Variants of a minibinder against an OmpR/PhoB-type domain

A tyrosine on a loop marked one end of the binding site on the target, an OmpR/PhoB-type domain-containing protein. From there the site ran along a short strand and onto a helical surface carrying a second tyrosine and several charged side chains. All structures and effects on binding described here were computed, and none was measured in a laboratory.

Target sequence: MAVVMDETTTSLVFARWTLHGDGRLTGVEADIQLAPKEGHVLRLLLASGGALMTKDRLLELAWPRGEVADESLTRCIYSLRKHLRADKGFIKTIYGKGYRFTCPVRTGDQPRAVAHVCAVCGQASNVQS

Starting minibinder, 86 residues: NELEEAFEKIKTAEDLANFAKSNNPELSEAIDRLEMLVSKKELKRFLSILLSEAQKMRNKVGSIEALYDFLGDEMKDFVEQKEAEQ

Here is the predicted structure of the unmutated complex.
């Protein structure tokens, strides 16, 4: 597992892309507001650490009330692949099972402390988060 | 239009295989490879499921090229999966 997911507000970074906590997906010359379910599905895939995410598990987590989920998951994956363009191969279908996300993922926490440090006496010391 | 005609022609796994082989070299190569990697029964099941998934995407694909891309992505993933199992 490449990334520990704590909250939906944590940005996740993979290759040249960032998924923001509010569902915005940004990359080189790309700034896309994902639909809520698209953002949720992508976040689940990114948080899986490269593990297989079964269709049933994705449906359970992203559609907890059991709506029309099977068709919605297929549409979300198609849309996400379309948004990722040349990087669509990061999402792999495992036939009969589900999907894997194959690119390493990290959190995109922003260091704020360095920008405010005045003292020259040797600090990359951080101000509190 | 060409996209709607394709969806009207493709009703079975065999239709999908024939469509792929007749219309797109990359899809044809993927089908040929799968014929070498899996049984006829497993290929038929895969293509039936893929056809069902393509129908779910009917309103999302906007062109015949997008349909080829969708089918191609799914077939390539399956080829890779089966090659890894060898």
């Amino acid at each position: 597992m490449a990334v520990v997911m704590d909250e939906t507000t944590t940005s996740l970074v993979f290759a040249r892309w960032t998924l923001h906590g509010d569902g915005r997906l940004t990359g080189v010359e790309a700034d896309i507001q994902l639909a809520p379910k698209e953002g949720h599905v992508l976040r689940l895939l990114l948080a899986s650490g490269g593990a297989l995410m079964t269709k049933d598990r994705l449906l359970e987590l992203a559609w907890p009330r059991g709506e029309v989920a099977d068709e919605s998951l297929t549409r979300c994956i198609y849309s996400l692949r379309k948004h990722l363009r040349a990087d669509k191969g990061f999402i792999k279908t495992i036939y009969g099972k589900g999907y894997r996300f194959t690119c390493p993922v990290r959190t995109g926490d922003q260091p704020r402390a360095v920008a405010h440090v005045c003292a020259v006496c040797g600090q990359a010391s951080n101000v509190q988060s | 239009n060409e996209l709607e005609e394709a969806f009207e022609k493709i009703k079975t796994a065999e239709d999908l295989a024939n469509f792929a082989k007749s219309n797109n070299p990359e899809l044809s190569e993927a089908i040929d490879r799968l014929e070498m990697l899996v049984s006829k029964k497993e290929l038929k099941r895969f293509l039936s499921i893929l056809l069902s998934e393509a129908q779910k995407m009917r309103n999302k694909v906007g062109s015949i090229e997008a349909l080829y891309d969708f089918l191609g992505d799914e077939m390539k993933d399956f080829v890779e999966q089966k090659e890894a199992e060898q």

The binder presented its fourth and fifth helices to this site. Its F46, I49 and F78 gathered around the loop tyrosine, target Y95, while its M57, K60, V61 and F70 lay against target Y78. Along the fifth helix, binder D73, E74, D77 and E80 faced a basic patch made of target R81, K88 and K92. Each mutant was made from, and compared with, the working design, meaning the best design up to that point.

1. The D77E variant of the binder was predicted to lose a great deal of affinity. Binder D77, on the fifth helix, had formed salt bridges with target R81 and K92, rested against K92 and T93, and hydrogen bonded to the T93 backbone. With glutamate, the binder could not be placed reliably on the target. Glutamate keeps the charge but adds a methylene group, which suggested that the exact position of the carboxylate mattered. The starting sequence remained the working design.

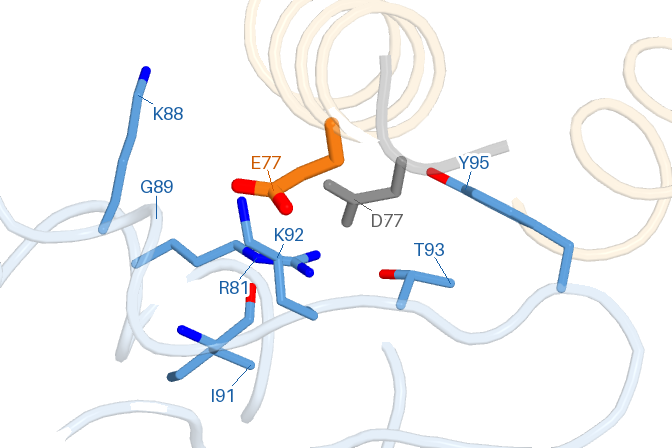
Binder mutation D77E near target R81, K92 and T93, with the old side chain in gray, the new one in orange and target residues in blue. Throughout, dashed lines are the polar contacts of just the one model drawn; the description keeps to bonds found in a majority of the models.

2. As a result of R45K and D77E together, much of the predicted affinity was lost. Binder R45, on the fourth helix, had only grazed target Y95, and lysine preserved its charge. No dependable complex emerged, and the pair was dropped. D77E had been enough to cause such a loss alone, so little could be learned about R45K.

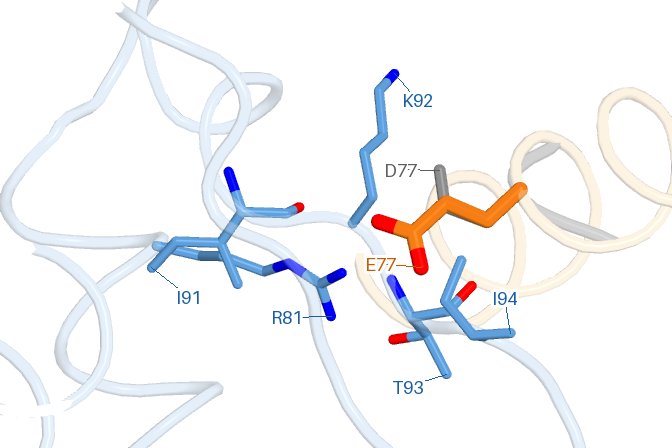
Binder mutation D77E, with the mutant superimposed on the earlier design's pose, beside target R81, K92 and T93.

3. When K56Q and D77H were introduced, the model predicted far looser binding. Binder K56, on the fourth helix, had touched target D70, E71 and T74, with a salt bridge to D70 and a backbone hydrogen bond involving R75. Glutamine removed its charge, while histidine put a mostly neutral ring in place of the carboxylate at position 77. The binder's position became uncertain, and either mutation could have contributed. Neither was kept.

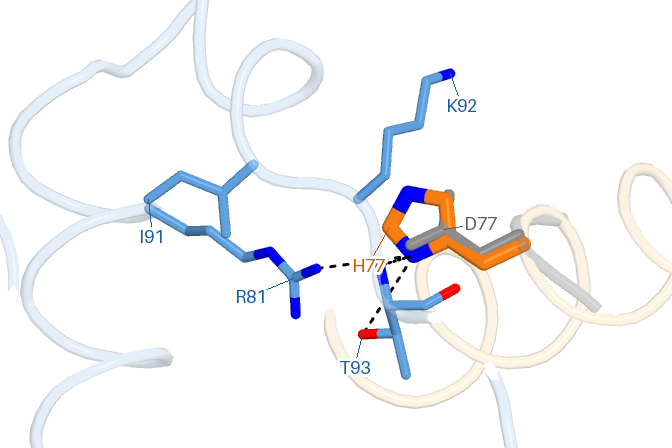
Binder mutation D77H among target R81, I91, K92 and T93.

4. With R45L and F78L swapped in, the design ended up a weaker binder in the prediction, and both were set aside. Binder L45 brushed target Y95 as the arginine had, and L78, on the fifth helix, still lay against that tyrosine. The contacts therefore did not explain the loss. An aromatic ring may cover a tyrosine better than leucine does, but neither mutation was examined alone.

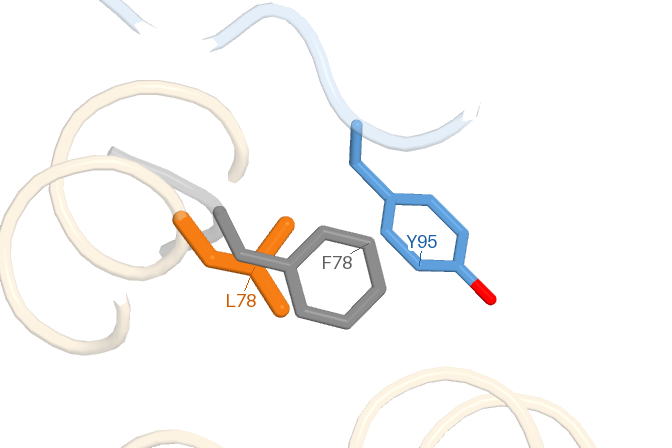
Binder mutation F78L next to target Y95.

5. In simulations of the complex, the Q81H variant was predicted to bind less favorably than the working design. Binder Q81, late in the fifth helix, had hydrogen bonded to the backbone of target Y95, whereas histidine made no lasting contact. Histidine can also form hydrogen bonds, but its rigid ring probably could not present a polar atom where the flexible amide had. Glutamine stayed.

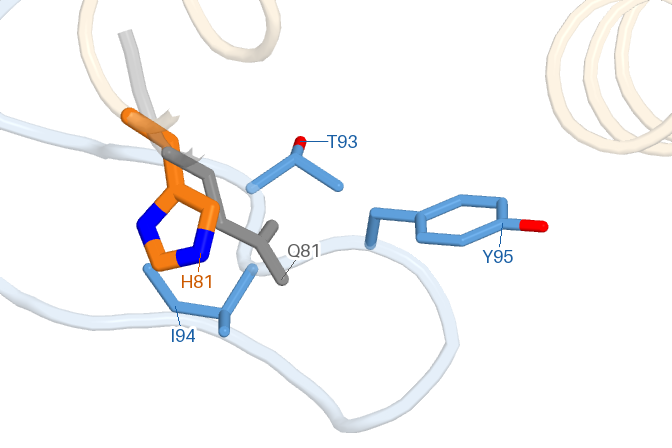
Binder mutation Q81H alongside target T93, I94 and Y95.

6. The variant carrying V38I and Q81E lost predicted affinity and was not retained. Binder position 38, in a loop, had no persistent contact with the target as either residue. Binder E81 only skimmed target T93, I94 and Y95, without the backbone hydrogen bond, and elsewhere binder K60 lost touch with target R75. Glutamate lacks the hydrogen bond donor of glutamine, a plausible cause, although V38I could not be excluded.

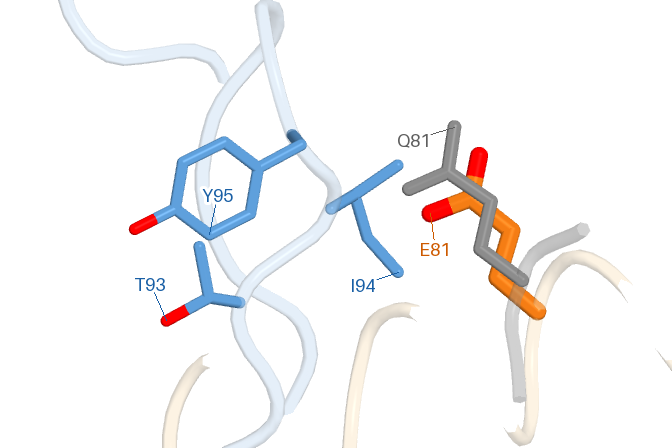
Binder mutation Q81E alongside target T93, I94 and Y95.

7. As a result of D73E and Q81F, computed affinity fell sharply. Binder D73, on the fifth helix, had leaned against target K88 and formed a salt bridge with it. The mutant lengthened that acid and also replaced the amide at position 81 with a ring unable to make the same hydrogen bond. It gave no trustworthy arrangement with the target and was discarded, with the share of each mutation unresolved.

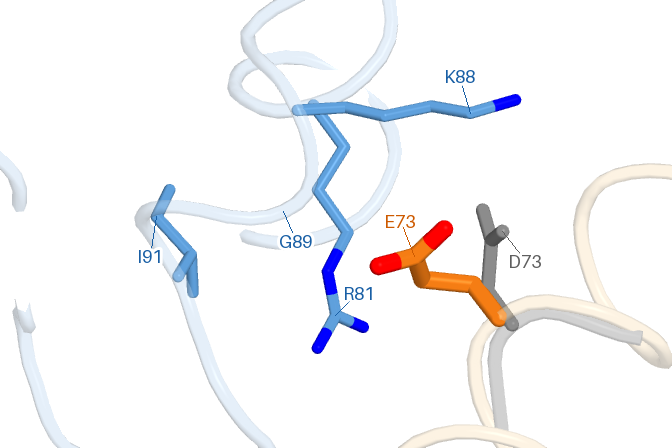
Binder mutation D73E near target R81, K88, G89 and I91.

8. Introducing F70Q led to much looser predicted binding. Binder F70, on the fifth helix, had pressed against target Y78, and with glutamine there the model could not settle on a binding mode. A polar amide is probably a poor substitute for a broad nonpolar surface beside a tyrosine ring. The working design kept its phenylalanine.

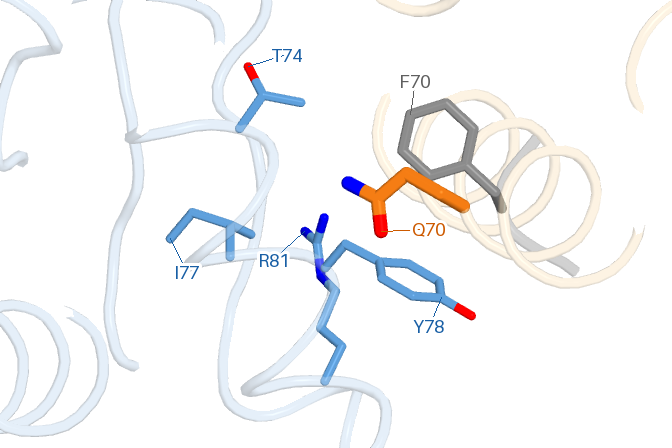
Binder mutation F70Q facing target T74, I77, Y78 and R81.

9. With A54S swapped in, the binder was expected to bind much like the working design. Position 54 lay on the binder's fourth helix, but neither alanine nor serine made a consistent contact with the target. A small added hydroxyl seemed to be tolerated there without offering anything, and it was not carried forward.

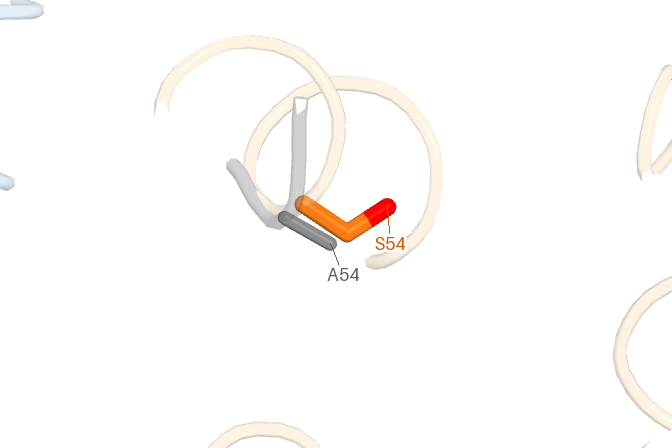
Binder mutation A54S, with no target residue near enough to be drawn.

10. In the modelled complex, the M57W variant was expected to bind less favorably than the working design. Binder M57, on the fourth helix, had fitted against target T74, R75 and Y78. Tryptophan still met T74 and Y78 but no longer R75. The flexible methionine probably followed this surface better than a large, rigid indole could, and it was retained.

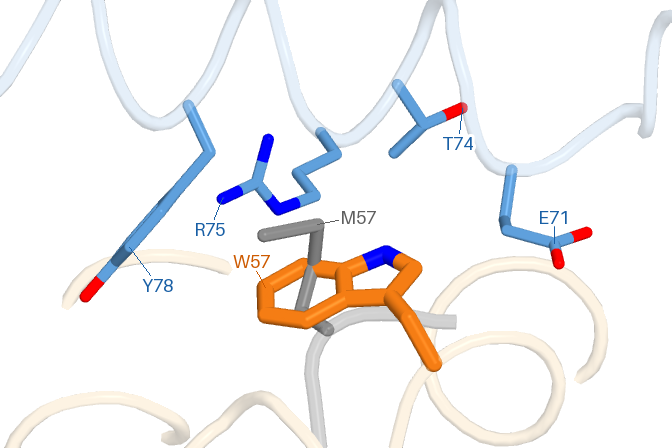
Binder mutation M57W opposite target E71, T74, R75 and Y78.

11. The variant combining F46L and D77N suffered a large loss of predicted affinity, and the working design stood. Binder F46, on the fourth helix, had rested against target Y95, and leucine offered a smaller surface. Asparagine at position 77 kept roughly the shape of aspartate but lacked the charge for salt bridges with target R81 and K92. No reliable complex was obtained. This fitted a need for that charge, although F46L may have contributed.

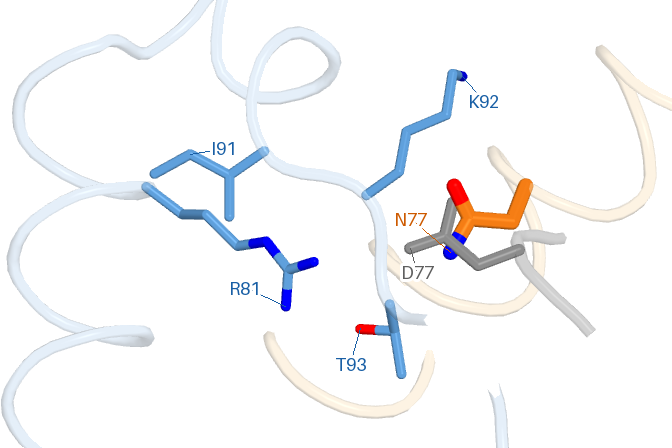
Binder mutation D77N among target R81, I91, K92 and T93.

12. As a result of D73N and Q81E, modelled affinity dropped steeply. The first mutation removed the charge that paired with target K88, and the second removed the amide that bonded to the backbone of target Y95. The binder's placement became doubtful, and the pair was rejected. Q81E had accompanied a smaller loss in mutant 6, which hinted that the acid at position 73 was useful but did not prove it.

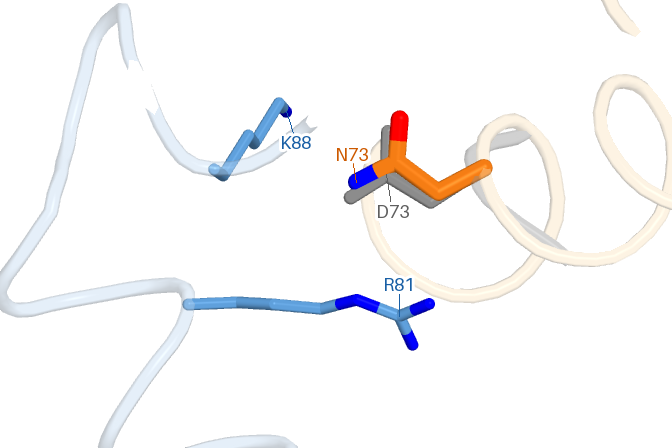
Binder mutation D73N, with the mutant superimposed on the earlier design's pose, beside target R81 and K88.

13. When V61F and E74D were introduced, the prediction showed far tighter binding. Binder F61, in the loop after the fourth helix, lay against target Y78 as valine had. Binder D74, on the fifth helix, kept the glutamate's salt bridge to target R81 and its hydrogen bond and packing with T93. With the partners unchanged, the contacts alone did not account for the gain. A larger ring might cover the tyrosine more fully, and a shorter acid might give up less freedom on binding, but neither effect was isolated. Both mutations entered the working design.

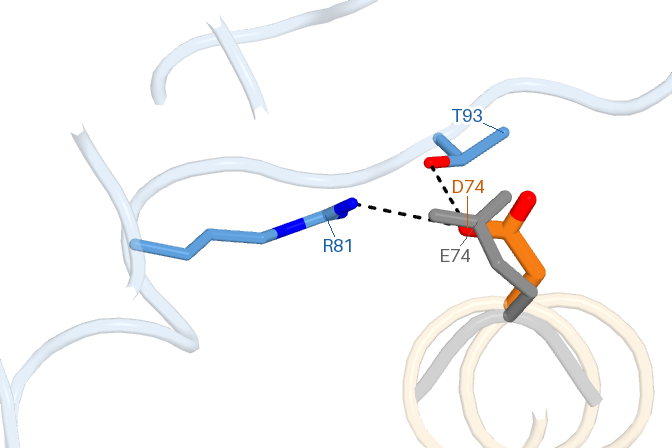
Binder mutation E74D beside target R81 and T93.

14. With D77Q swapped in, the design was computed to be a far weaker binder. Binder D77 had still bridged target R81 and K92 and bonded to the T93 backbone, and without it the model found no convincing placement. Glutamine is both longer and uncharged, so the result agreed with a preference for a short acid. Aspartate stayed.

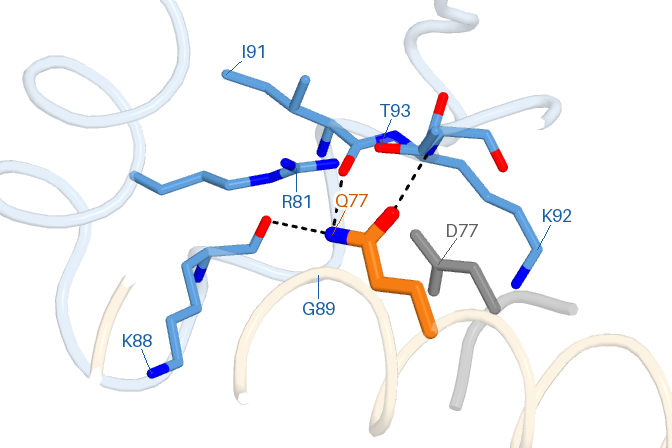
Binder mutation D77Q near target R81, K88, K92 and T93.

15. In simulations with the target, the E42I variant was predicted to bind about as favorably as the working design. Binder position 42, on the fourth helix, made only glancing contact with target Y95 as either glutamate or isoleucine. It was probably too peripheral for the change from charged to nonpolar to matter, and the mutation was not adopted.

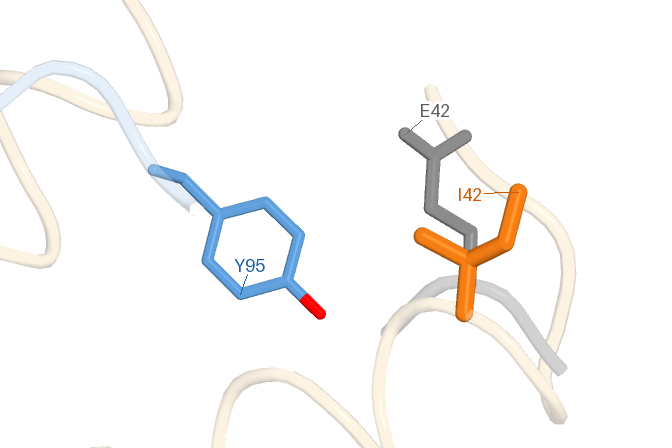
Binder mutation E42I near target Y95.

16. The K60Y variant gained predicted affinity. In the working design, binder K60 on the fourth helix had lain against target Y78. Tyrosine instead rested on target E71 and R75 and hydrogen bonded to both, while binder K56 shifted its packing from target E71 to D70. A ring tipped with a hydroxyl plausibly suited these long, charged side chains, and removing a positive charge near an arginine may also have helped. K60Y joined V61F and E74D in the working design.

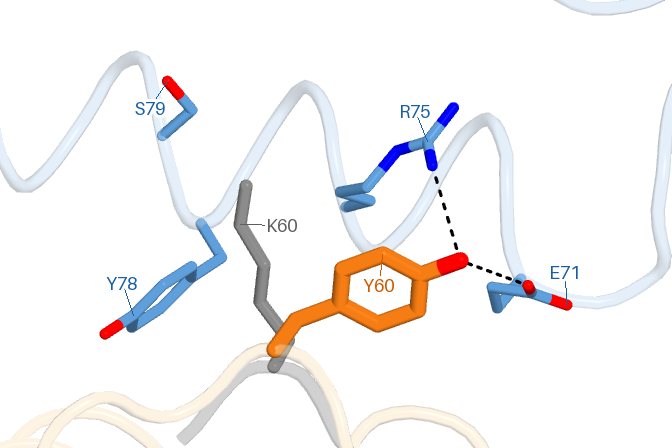
Binder mutation K60Y opposite target E71, R75, Y78 and S79.

17. As a result of Y60F, computed affinity was neither appreciably gained nor lost. Binder F60 gave up the hydrogen bonds to target E71 and R75 and lay against R75 and Y78, while binder R45 acquired a hydrogen bond to target Y95. The advantage over lysine therefore seemed not to require the hydroxyl, although the new contacts may have compensated for its removal. The working design kept Y60.

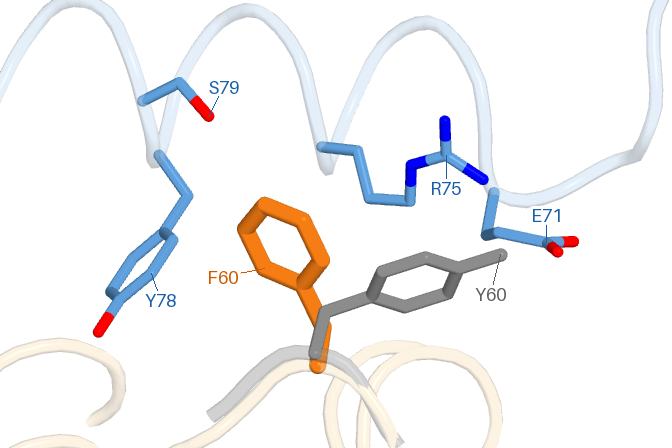
Binder mutation Y60F opposite target E71, R75, Y78 and S79.

18. Introducing Y60F together with D77Q gave much looser predicted binding, and neither was kept. Binder F60 again met target R75 and Y78. Binder Q77 still touched target K92, but the salt bridges to R81 and K92 were gone, as were the packing and backbone hydrogen bond with T93. Because Y60F alone had made little difference, the loss could reasonably be assigned to D77Q.

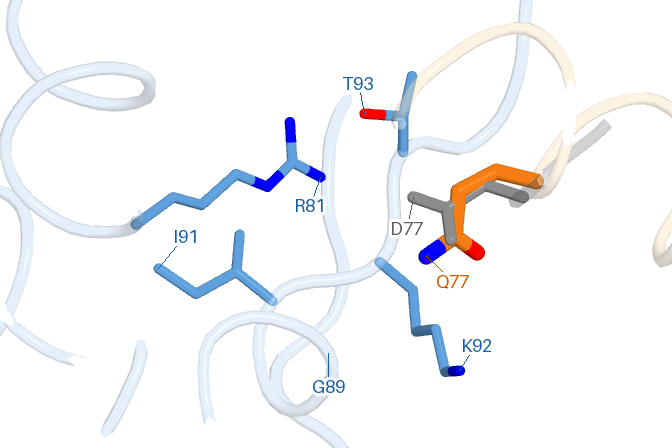
Binder mutation D77Q among target R81, I91, K92 and T93.

The best design overall carried K60Y, V61F and E74D. It was predicted to bind far better than the starting design, and its interface was modelled with confidence.

Final sequence: NELEEAFEKIKTAEDLANFAKSNNPELSEAIDRLEMLVSKKELKRFLSILLSEAQKMRNYFGSIEALYDFLGDDMKDFVEQKEAEQ

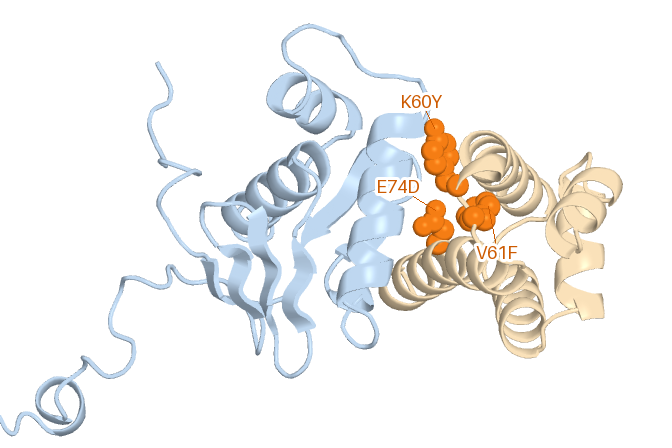
The whole final complex, with the target in pale blue, the binder in pale orange and the side chains changed by K60Y, V61F and E74D as orange spheres.

The predictions favored, first, a row of binder acids facing the target's basic patch. The clearest requirement was aspartate at binder position 77, which joined target R81, K92 and the T93 backbone. Every mutant that replaced it fared far worse, even with glutamate. Around it, binder D73 paired with target K88, binder D74 with target R81, and binder E80 with target K92. Binder E53 added a salt bridge to target K55 and a hydrogen bond to T74, although binder positions 53 and 80 were never varied.

On the helical surface, the predictions favored binder F70 and a flexible M57 against target Y78, with tyrosine or phenylalanine at binder position 60 against target R75. Binder F61 and D74 were supported only as a pair. Around target Y95, the favored design retained the nonpolar binder residues F46, I49 and F78, with Q81 bonding to the target's backbone.

The changes to avoid, by these predictions, were lengthening or neutralizing binder D77, putting a polar amide at position 70 or tryptophan at position 57, and giving up glutamine at position 81. Replacing binder D73, F46 or F78 also called for caution, though that evidence came only from double mutants. The mutations tried at binder positions 42 and 54, which had little or no contact with the target, offered no predicted benefit.